# Mutating a minibinder against an RsiV family protein

The target is an RsiV family protein from Mariniflexile soesokkakense, or possibly one domain of it.

Target sequence: KINSYQHNSLNRHTEYKNYTINFNYPLLNDSYNRTNGNFNKFINDYYINITKIESDIMASKLLCDSIEAITFKEERFIDYKIYNVNDRLVSVLFYKENFYSGAMHPSYSFDCFNFDLIRGVFMKYEDFFTQGSEEELVEIINETINKQIGKGKMYYDCWEVSSDDFFISKNNFVFNDTYIEFYFDDCVICPSYTGTYSIELPLTDLRSVLKKYGLNSLIF

Starting binder, 88 residues: MERREVKFYQERFELDGERLSLFIYVYEEDGRVEVYPQVVRISSGRPLLINISPAVVRVVVEKRGGKWSLRVEVDREKLREALRRARR

Here is the predicted structure of the unmutated complex.
């Protein structure tokens, strides 16, 4: 009995309402574990909530006073990446690409969720990292950014994250057996044109800030 | 004069089962045009390719009557090879 997920797609295209929706998302096999159903309910009822998203698009178009804004083909796109899924946890990244009327290009955002399937709760920074470790982790992140720039793996225009900005984003991470990846809002570590929103940290670089790892310590 | 974004291009495609996106930002400052092409894996916050050769992705930028236009030519075979080399 192995915990697994299914790929799901939901697509809407309306010519007369001038928008498209393309959502791709995972659902767990909920006959295996009851908390799999709680995760699925969060995805279906809260995160993917297509009825609300369509309503919001139409409400916005009704407030427009230009033909160009009303007739613009808005886009809402969601895709995902599984970093970890097993009988104890899910670590999943959601990618959103929203193209609003009046924008030059889509807005991109990344939402990271770490869900504890035993306790039925979302995990936070404090479930993974030692108390008070935030500033040391910022130093590790910034050292990694500087190394990547020096190696030509990141654009020279990228920069260090401030402690204040990290504190805002500290829960927005995903992980697997080898690394943790922190995701930031647009223009926090790099300009939009770089396509860079995250920094990947090998677990071996995080020994001083992680709670007990290498066993079941990443799960609480 | 401030640097400003004047044009954007995006093309989603699939290669060897991976969902990818080519996107190109175009900026202008004091009459100079800067073009930033990259290929990203969809659902990733990190590009797979930067500094793409014009032989792979050629971008022609024009301004006529105050309007910007962008023409993009992609050599799909060279792009496939560049992506395979980047994965190594």
């Amino acid at each position: 009995k192995i915990n697994s997920y299914q790929h799901n797609s939901l697509n809407r295209h309306t010519e007369y309402k001038n928008y498209t929706i393309n959502f791709n998302y995972p659902l767990l096999n909920d006959s295996y574990n009851r908390t799999n159903g709680n995760f699925n309910k969060f995805i279906n009822d809260y995160y993917i909530n297509i009825t609300k998203i369509e309503s919001d698009i139409m409400a916005s178009k009704l407030l427009c006073d230009s033909i160009e804004a009303i007739t613009f083909k808005e886009e809402r796109f969601i895709d995902y990446k599984i970093y970890n899924v097993n009988d104890r946890l899910v670590s999943v990244l959601f990618y959103k690409e929203n193209f609003y009327s009046g924008a030059m290009h889509p807005s991109y955002s990344f939402d990271c969720f770490n869900f504890d399937l035993i306790r039925g709760v979302f995990m936070k920074y404090e479930d993974f990292f030692t108390q008070g470790s935030e500033e040391e982790l910022v130093e590790i992140i910034n050292e990694t950014i500087n190394k990547q720039i020096g190696k030509g793996k990141m654009y020279y225009d990228c920069w260090e994250v401030s402690s204040d900005d990290f504190f805002i984003s500290k829960n927005n991470f995903v992980f697997n057996d080898t690394y943790i990846e922190f995701y930031f809002d647009d223009c926090v570590i790099c300009p939009s044109y770089t396509g860079t929103y995250s920094i990947e940290l090998p677990l071996t670089d995080l020994r001083s800030v992680l709670k007990k790892y290498g066993l079941n310590s990443l799960i609480f | 004069m401030e640097r400003r974004e004047v044009k954007f291009y995006q093309e989603r495609f699939e290669l060897d089962g991976e969902r990818l996106s080519l996107f190109i930002y175009v900026y202008e400052e004091d009459g100079r045009v800067e073009v930033y092409p990259q290929v990203v894996r969809i659902s990733s916050g990190r590009p797979l390719l930067i500094n793409i050769s014009p032989a792979v992705v050629r971008v022609v930028v024009e301004k006529r009557g105050g309007k910007w236009s962008l023409r993009v030519e992609v050599d799909r075979e060279k792009l496939r090879e560049a992506l395979r080399r980047a994965r190594r």

The site spans target strands bearing acidic E75, D79 and E97 and aromatic Y95 and Y108, a loop containing M104, H105 and P106, and a helical patch around Y193. All structures and changes in binding here come from computation, not measurement. Each candidate is made from, and compared with, the incumbent, the best design so far.

## E5L, Q38E, S43E and D75N

Would I regret ordering E5L, Q38E, S43E and D75N? Probably; predicted binding gets far worse. In the incumbent, strand residues E5 and Q38 hydrogen-bond to target H105 and the Y193 backbone, respectively. In the binder's loops, S43 bonds to the target's Y80 backbone, while D75 has no lasting contact. The candidate cannot be placed reliably; lost hydrogen bonds may be responsible.

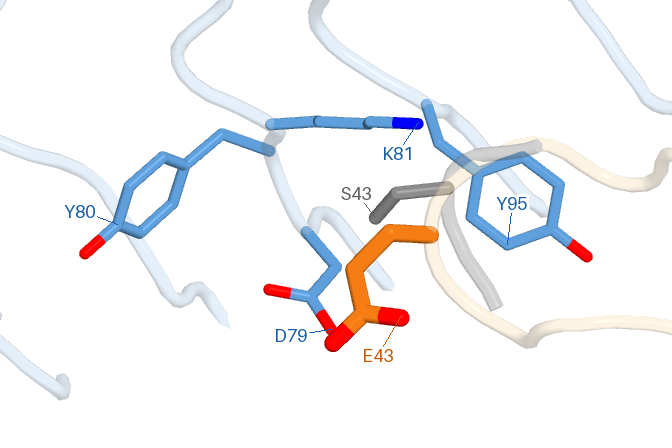
S43E near target D79, Y80, K81 and Y95, with the old side chain gray, the new one orange and target residues blue. Throughout, dashed lines are the polar contacts of just the one model drawn; some don't hold up in repeat predictions, and the text doesn't count them.

## F23R and L49P

Is the binder worse after F23R and L49P? Yes, it is predicted to bind worse. Neither F23, in strand 2, nor loop residue L49 steadily touches the target beforehand, and the new binding geometry is uncertain, so contacts do not explain the loss.

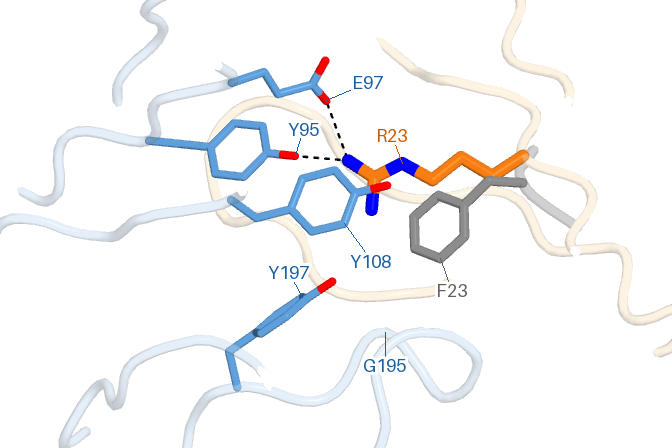
F23R beside target Y95, E97 and Y108.

## P47M and N51L

Would P47M with N51L count as affinity maturation? No, predicted affinity erodes. In the incumbent's loop, P47 rests against target T196 and N51 grazes target Y155. No dependable arrangement emerges for the candidate, perhaps because replacing the rigid proline loosens that loop.

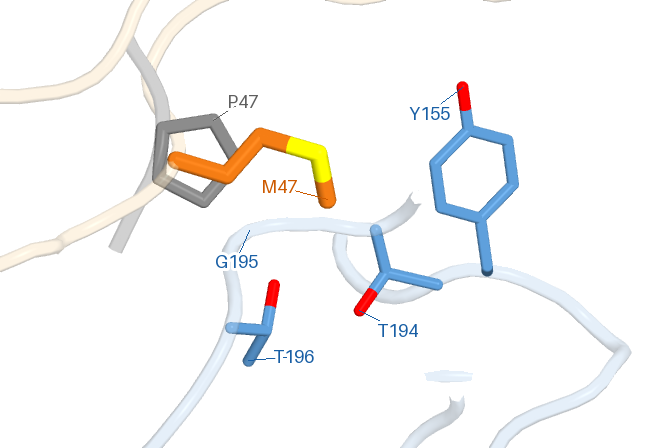
P47M near target Y155, G195 and T196.

## S43A and R46K

What should we expect S43A and R46K to do to binding strength? Probably nothing; the prediction is about the same, and the starting design stays. In the binder's loop, A43 trades a backbone hydrogen bond for packing against target Y80. K46 keeps arginine's salt bridges to target E181 and E200, suggesting that either positive side chain serves.

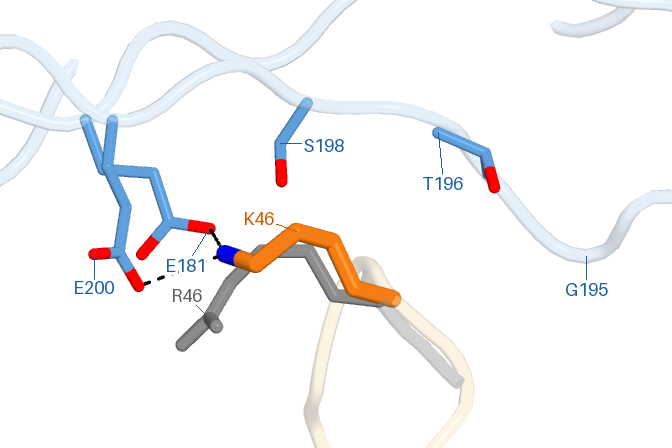
R46K near target E181 and E200.

## F23R and W68Y

Are F23R and W68Y mutations I would regret ordering? No, predicted binding improves, and both carry forward. Where F23 makes no stable contact, R23 hydrogen-bonds to target Y95, pairs with E97 and lies against Y108. A long, positive side chain plausibly suits this acid among tyrosines. Binder position 68, in strand 5, stays out of contact, though its contribution cannot be separated.

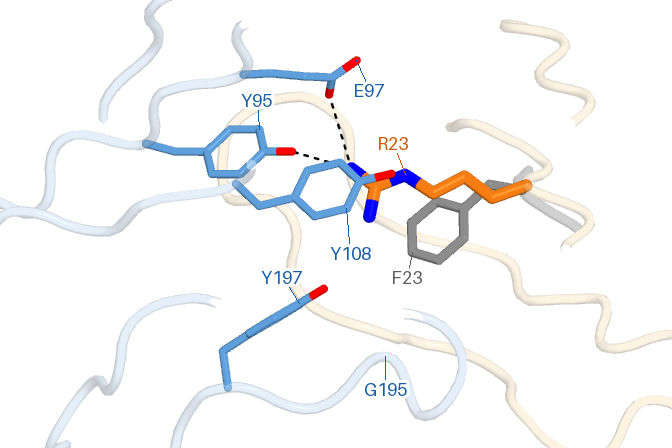
F23R among target Y95, E97, Y108 and Y197.

## R12K and L49P

Do R12K and L49P leave the binder worse than the incumbent? No, it is predicted to bind better, and both are kept. In strand 1, K12 retains arginine's salt bridge to target E97 but loses E75. Loop position 49 still makes no lasting contact, while the binder's S44 backbone gains a hydrogen bond to target Y183.

Proline may reshape the loop, but the contacts offer no clear explanation. R23 and P49 fare worse together on the starting design, so their surroundings appear to matter.

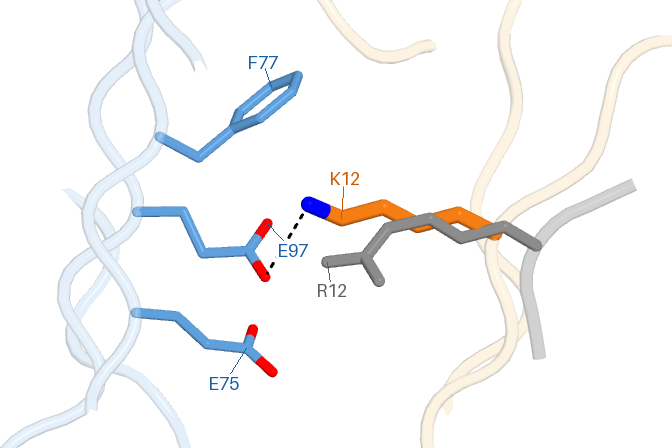
R12K near target E75, F77 and E97.

## K12H, R19Q, R23M and R46K

Would K12H, R19Q, R23M and R46K mature affinity? No, computed affinity falls sharply, with no trustworthy pose. On the incumbent's strands, K12 pairs with target E97, R19 pairs with target D79, and R23 hydrogen-bonds to target Y95 and Y108. Removing positive charge opposite an acidic surface is a likelier cause than the conservative loop mutation R46K.

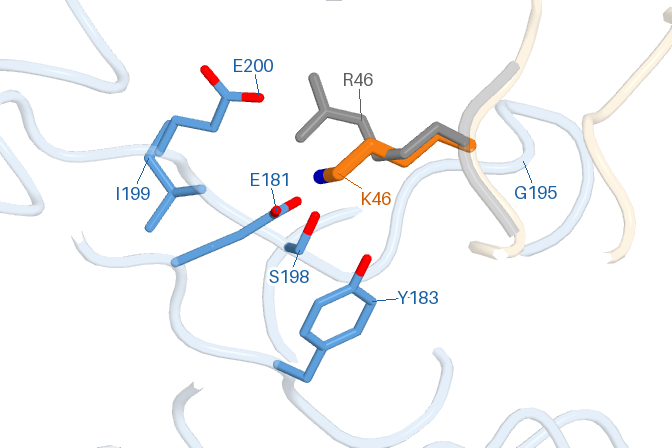
R46K near target E181, Y183 and E200, overlaid on the earlier pose.

## R3Y, E5L, F8Q and P47L

How would you expect R3Y, E5L, F8Q and P47L to affect binding? They are predicted to weaken it greatly. In strand 1, E5 and F8 cover the target's M104–P106 loop, while binder loop residues R3 and P47 touch target Y193 and G195, respectively. The candidate has no settled placement. Losing the phenylalanine ring may be costly, but no mutation is isolated.

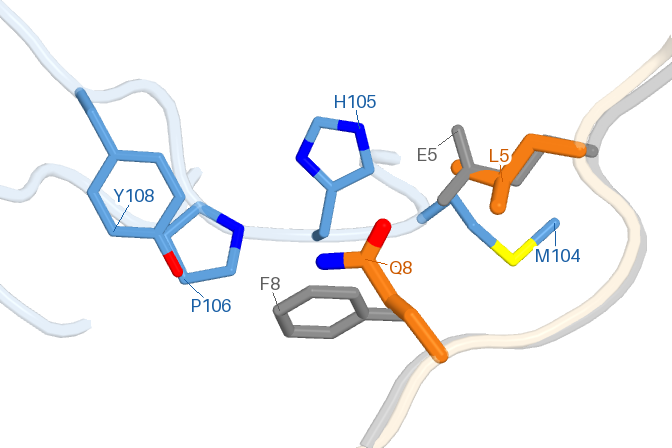
F8Q and E5L near target M104, H105 and P106, overlaid on the earlier pose.

## E5M and K12R

Would ordering E5M with K12R be cause for regret? Probably; modelled binding gets much worse. In strand 1, methionine cannot reproduce E5's hydrogen bond to target H105, while arginine preserves the charge facing target E97. Without a reliable pose, the cause remains unclear.

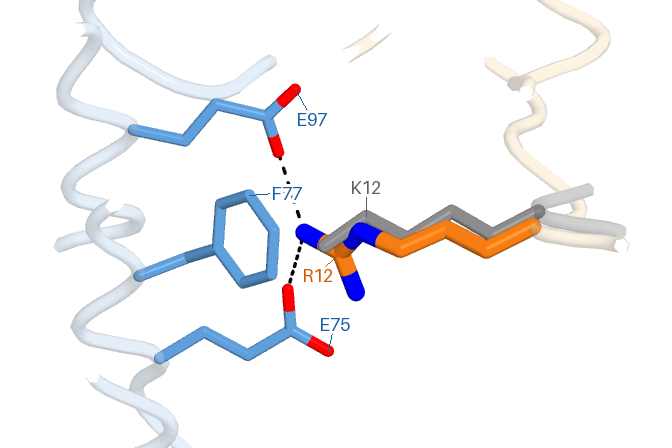
K12R beside target E75, F77 and E97.

## E5M, K12R, E18D and L48E

Is binding worse after E5M, K12R, E18D and L48E? No, it is predicted to be better, and this candidate becomes the incumbent. The binder shifts, with M5 nestling against target M104 and H105 and R12 bridging target E75 and E97. Binder R23 gains bonds to target E97 and Y197, although binder Q10 loses its hydrogen bonds and R19 its salt bridge.

Only E18D, in strand 2, and L48E, in a loop, distinguish this candidate from the previous one. Neither position steadily contacts the target, so one or both presumably help indirectly.

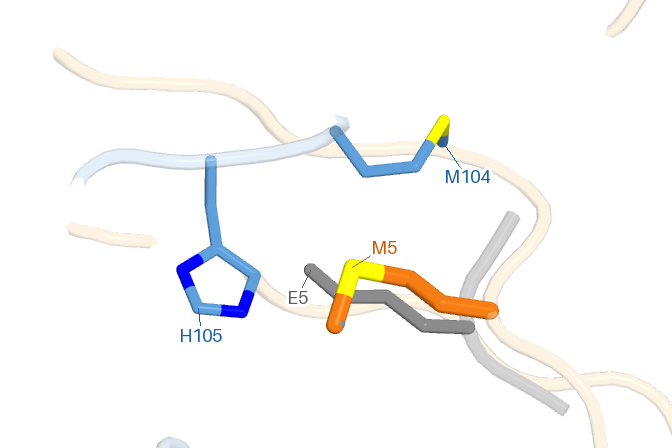
E5M beside target M104 and H105.

## Y25S and Q38Y

Is Y25S with Q38Y an affinity-maturing change? No, predicted affinity drops steeply. Y25, in strand 2, packs against target H105, S192 and Y193 and hydrogen-bonds to Y108; little serine holds none of these. In strand 3, Y38 lies against target Y193 and G195 but forfeits glutamine's hydrogen bonds to the S192 and Y193 backbone. The new packing apparently cannot compensate.

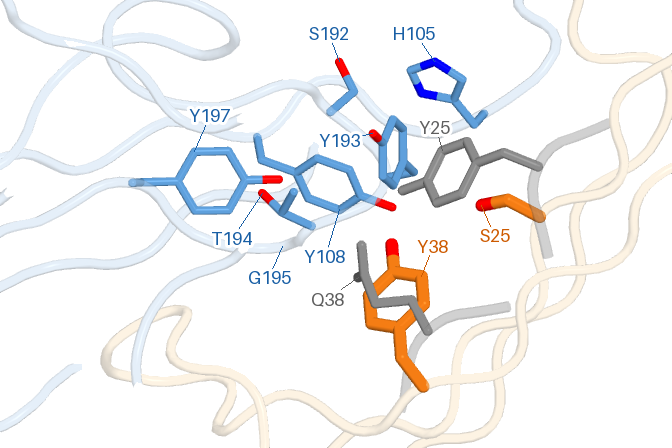
Q38Y and Y25S near target H105, Y108, S192 and Y193.

## R3K and Q10R

What, if anything, should R3K and Q10R do to binding? They are predicted to strengthen it, and both carry forward. In strand 1, Q10 only skims target E97 and P106, whereas R10 forms salt bridges with E75 and E97. Binder F8 also gains packing against target F99. The added charge pairing probably outweighs loop residue K3's fainter contact with target Y193.

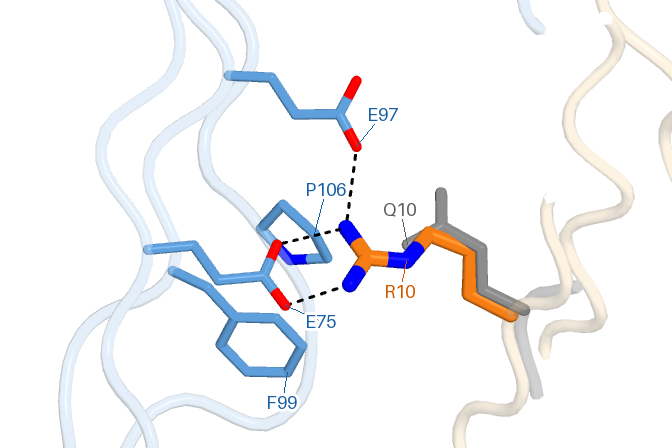
Q10R near target E75, E97, F99 and P106.

## R12L and R23H

Might I regret ordering R12L and R23H? Probably; predicted binding is far worse. L12 loses the salt bridge to target E97. H23 merely brushes target Y108, giving up arginine's bonds to Y95, E97 and Y197. These shorter strand residues seem to lack the reach and charge that the patch favors.

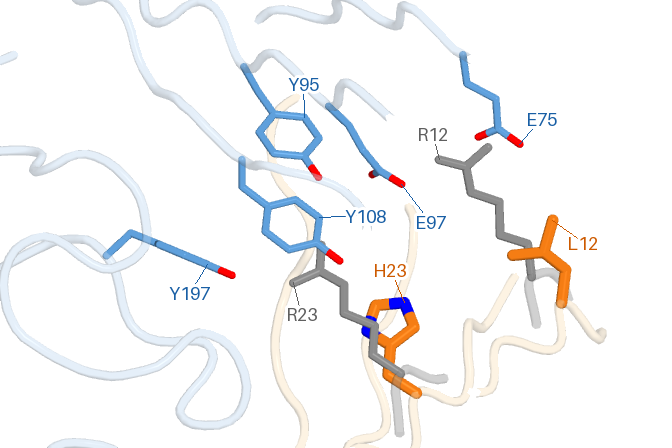
R23H and R12L near target E75, Y95, E97 and Y108.

## Y27I and P49S

Do Y27I and P49S make a poorer binder than the incumbent? Yes, modelled binding is worse. Y27, in strand 2, rests against target Y193, which I27 hardly reaches. Loop residue P49 sits against target M154 and G195, while S49 only grazes T194 and G195. Thinner packing at either position could explain the decline.

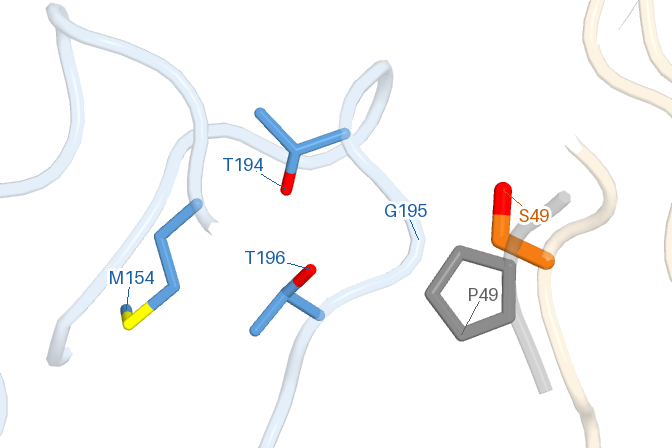
P49S near target M154, T194 and G195.

## Y25I and G45P

Does affinity mature with Y25I and G45P? No, it erodes severely in the prediction, and no credible pose emerges. Isoleucine lacks the ring and hydroxyl that Y25 presents to target H105, Y108 and Y193. G45 lightly touches target D79–K81 and Y95, and proline there may distort the binder's loop.

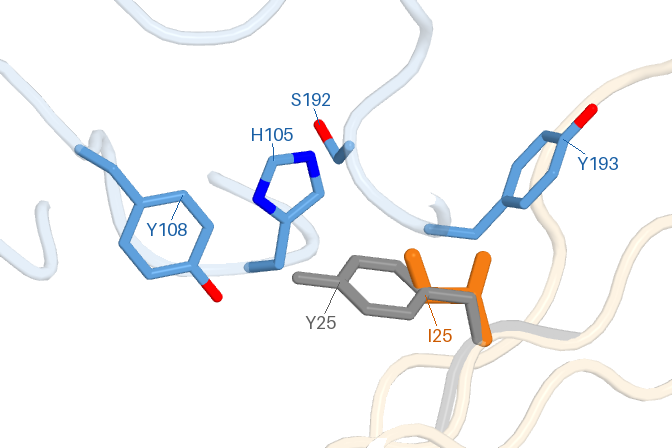
Y25I near target H105, Y108 and Y193, overlaid on the earlier pose.

## R19A and R23F

What would you expect of binding after R19A and R23F? It is predicted to weaken. In strand 2, A19 loses the salt bridge to target D79. F23 still leans on target Y108 but loses the polar bonds to Y95, E97 and Y197, suggesting that packing alone is a poor substitute for these arginines.

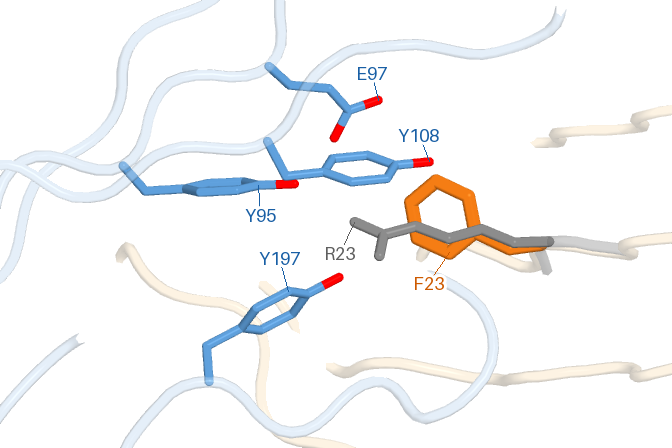
R23F among target Y95, E97, Y108 and Y197.

## R10T and P47K

Is R10T with P47K an order I would regret? Probably; computed binding is much worse. T10, in strand 1, loses the salt bridges to target E75 and E97. Loop residue P47 nestles against target Y95, F110 and Y197, whereas K47, in a different pose, engages F77, D79 and E97. Its new salt bridge apparently cannot make up for the lost arrangement.

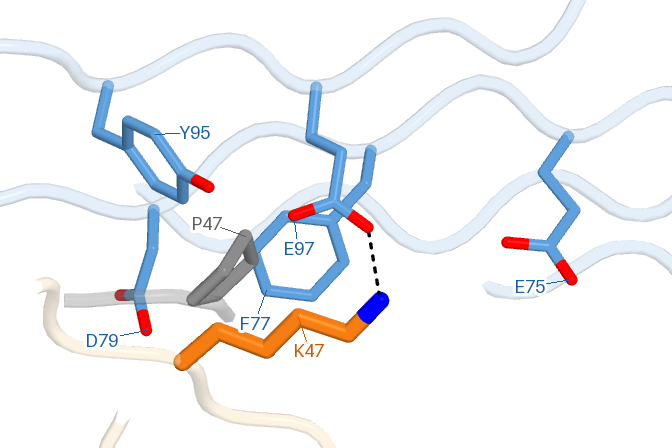
P47K near target F77, D79 and E97, with the old binder overlaid on the new pose.

## Y25L and Q38E

Is the binder worse with Y25L and Q38E? Yes, it is predicted to bind far worse, and its placement is uncertain. On the binder's strands, leucine cannot supply Y25's hydrogen bond to target Y108, and glutamate lacks the amide with which Q38 can donate to the target's S192 and Y193 backbone. Either loss could matter.

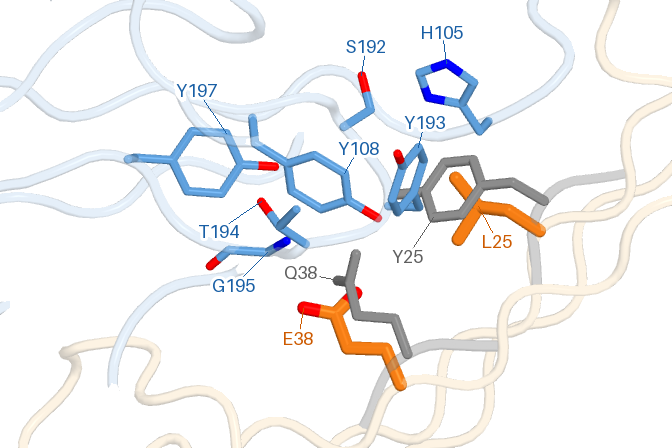
Y25L and Q38E near target H105, Y108, S192 and Y193.

## What this target wants from a binder

The best design is the incumbent established by R3K and Q10R, predicted to bind far better than the start. It carries R3K, E5M, Q10R, E18D, F23R, L48E, L49P and W68Y, with R12 restored, and its interface is modelled confidently.

Final sequence: MEKRMVKFYRERFELDGDRLSLRIYVYEEDGRVEVYPQVVRISSGRPEPINISPAVVRVVVEKRGGKYSLRVEVDREKLREALRRARR

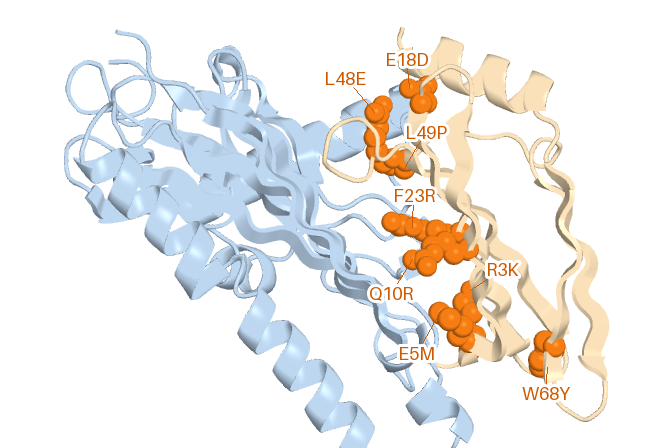
The final complex, with the target pale blue, the binder pale orange and side chains that differ from the start as orange spheres.

The predictions favor long, positive side chains opposite the target's acidic strands: binder R10 and R12 at the E75/E97 patch, R19 at D79, and R23 where E97 meets Y95, Y108 and Y197. They also favor hydrophobic M5 and F8 against the target's M104–P106 loop, and aromatic Y25, Y27 and Y36 around target Y193, with Q38's amide bonding to the backbone there. In the binder's loop, P47 fits against target Y95, F110 and Y197, and P49 against M154 and G195.

They disfavor removing the strand arginines' charge, shrinking the interface aromatics, or replacing Q38 or these prolines. Because every candidate combines mutations, these preferences are inferences, and even positions without target contacts can change the predicted result.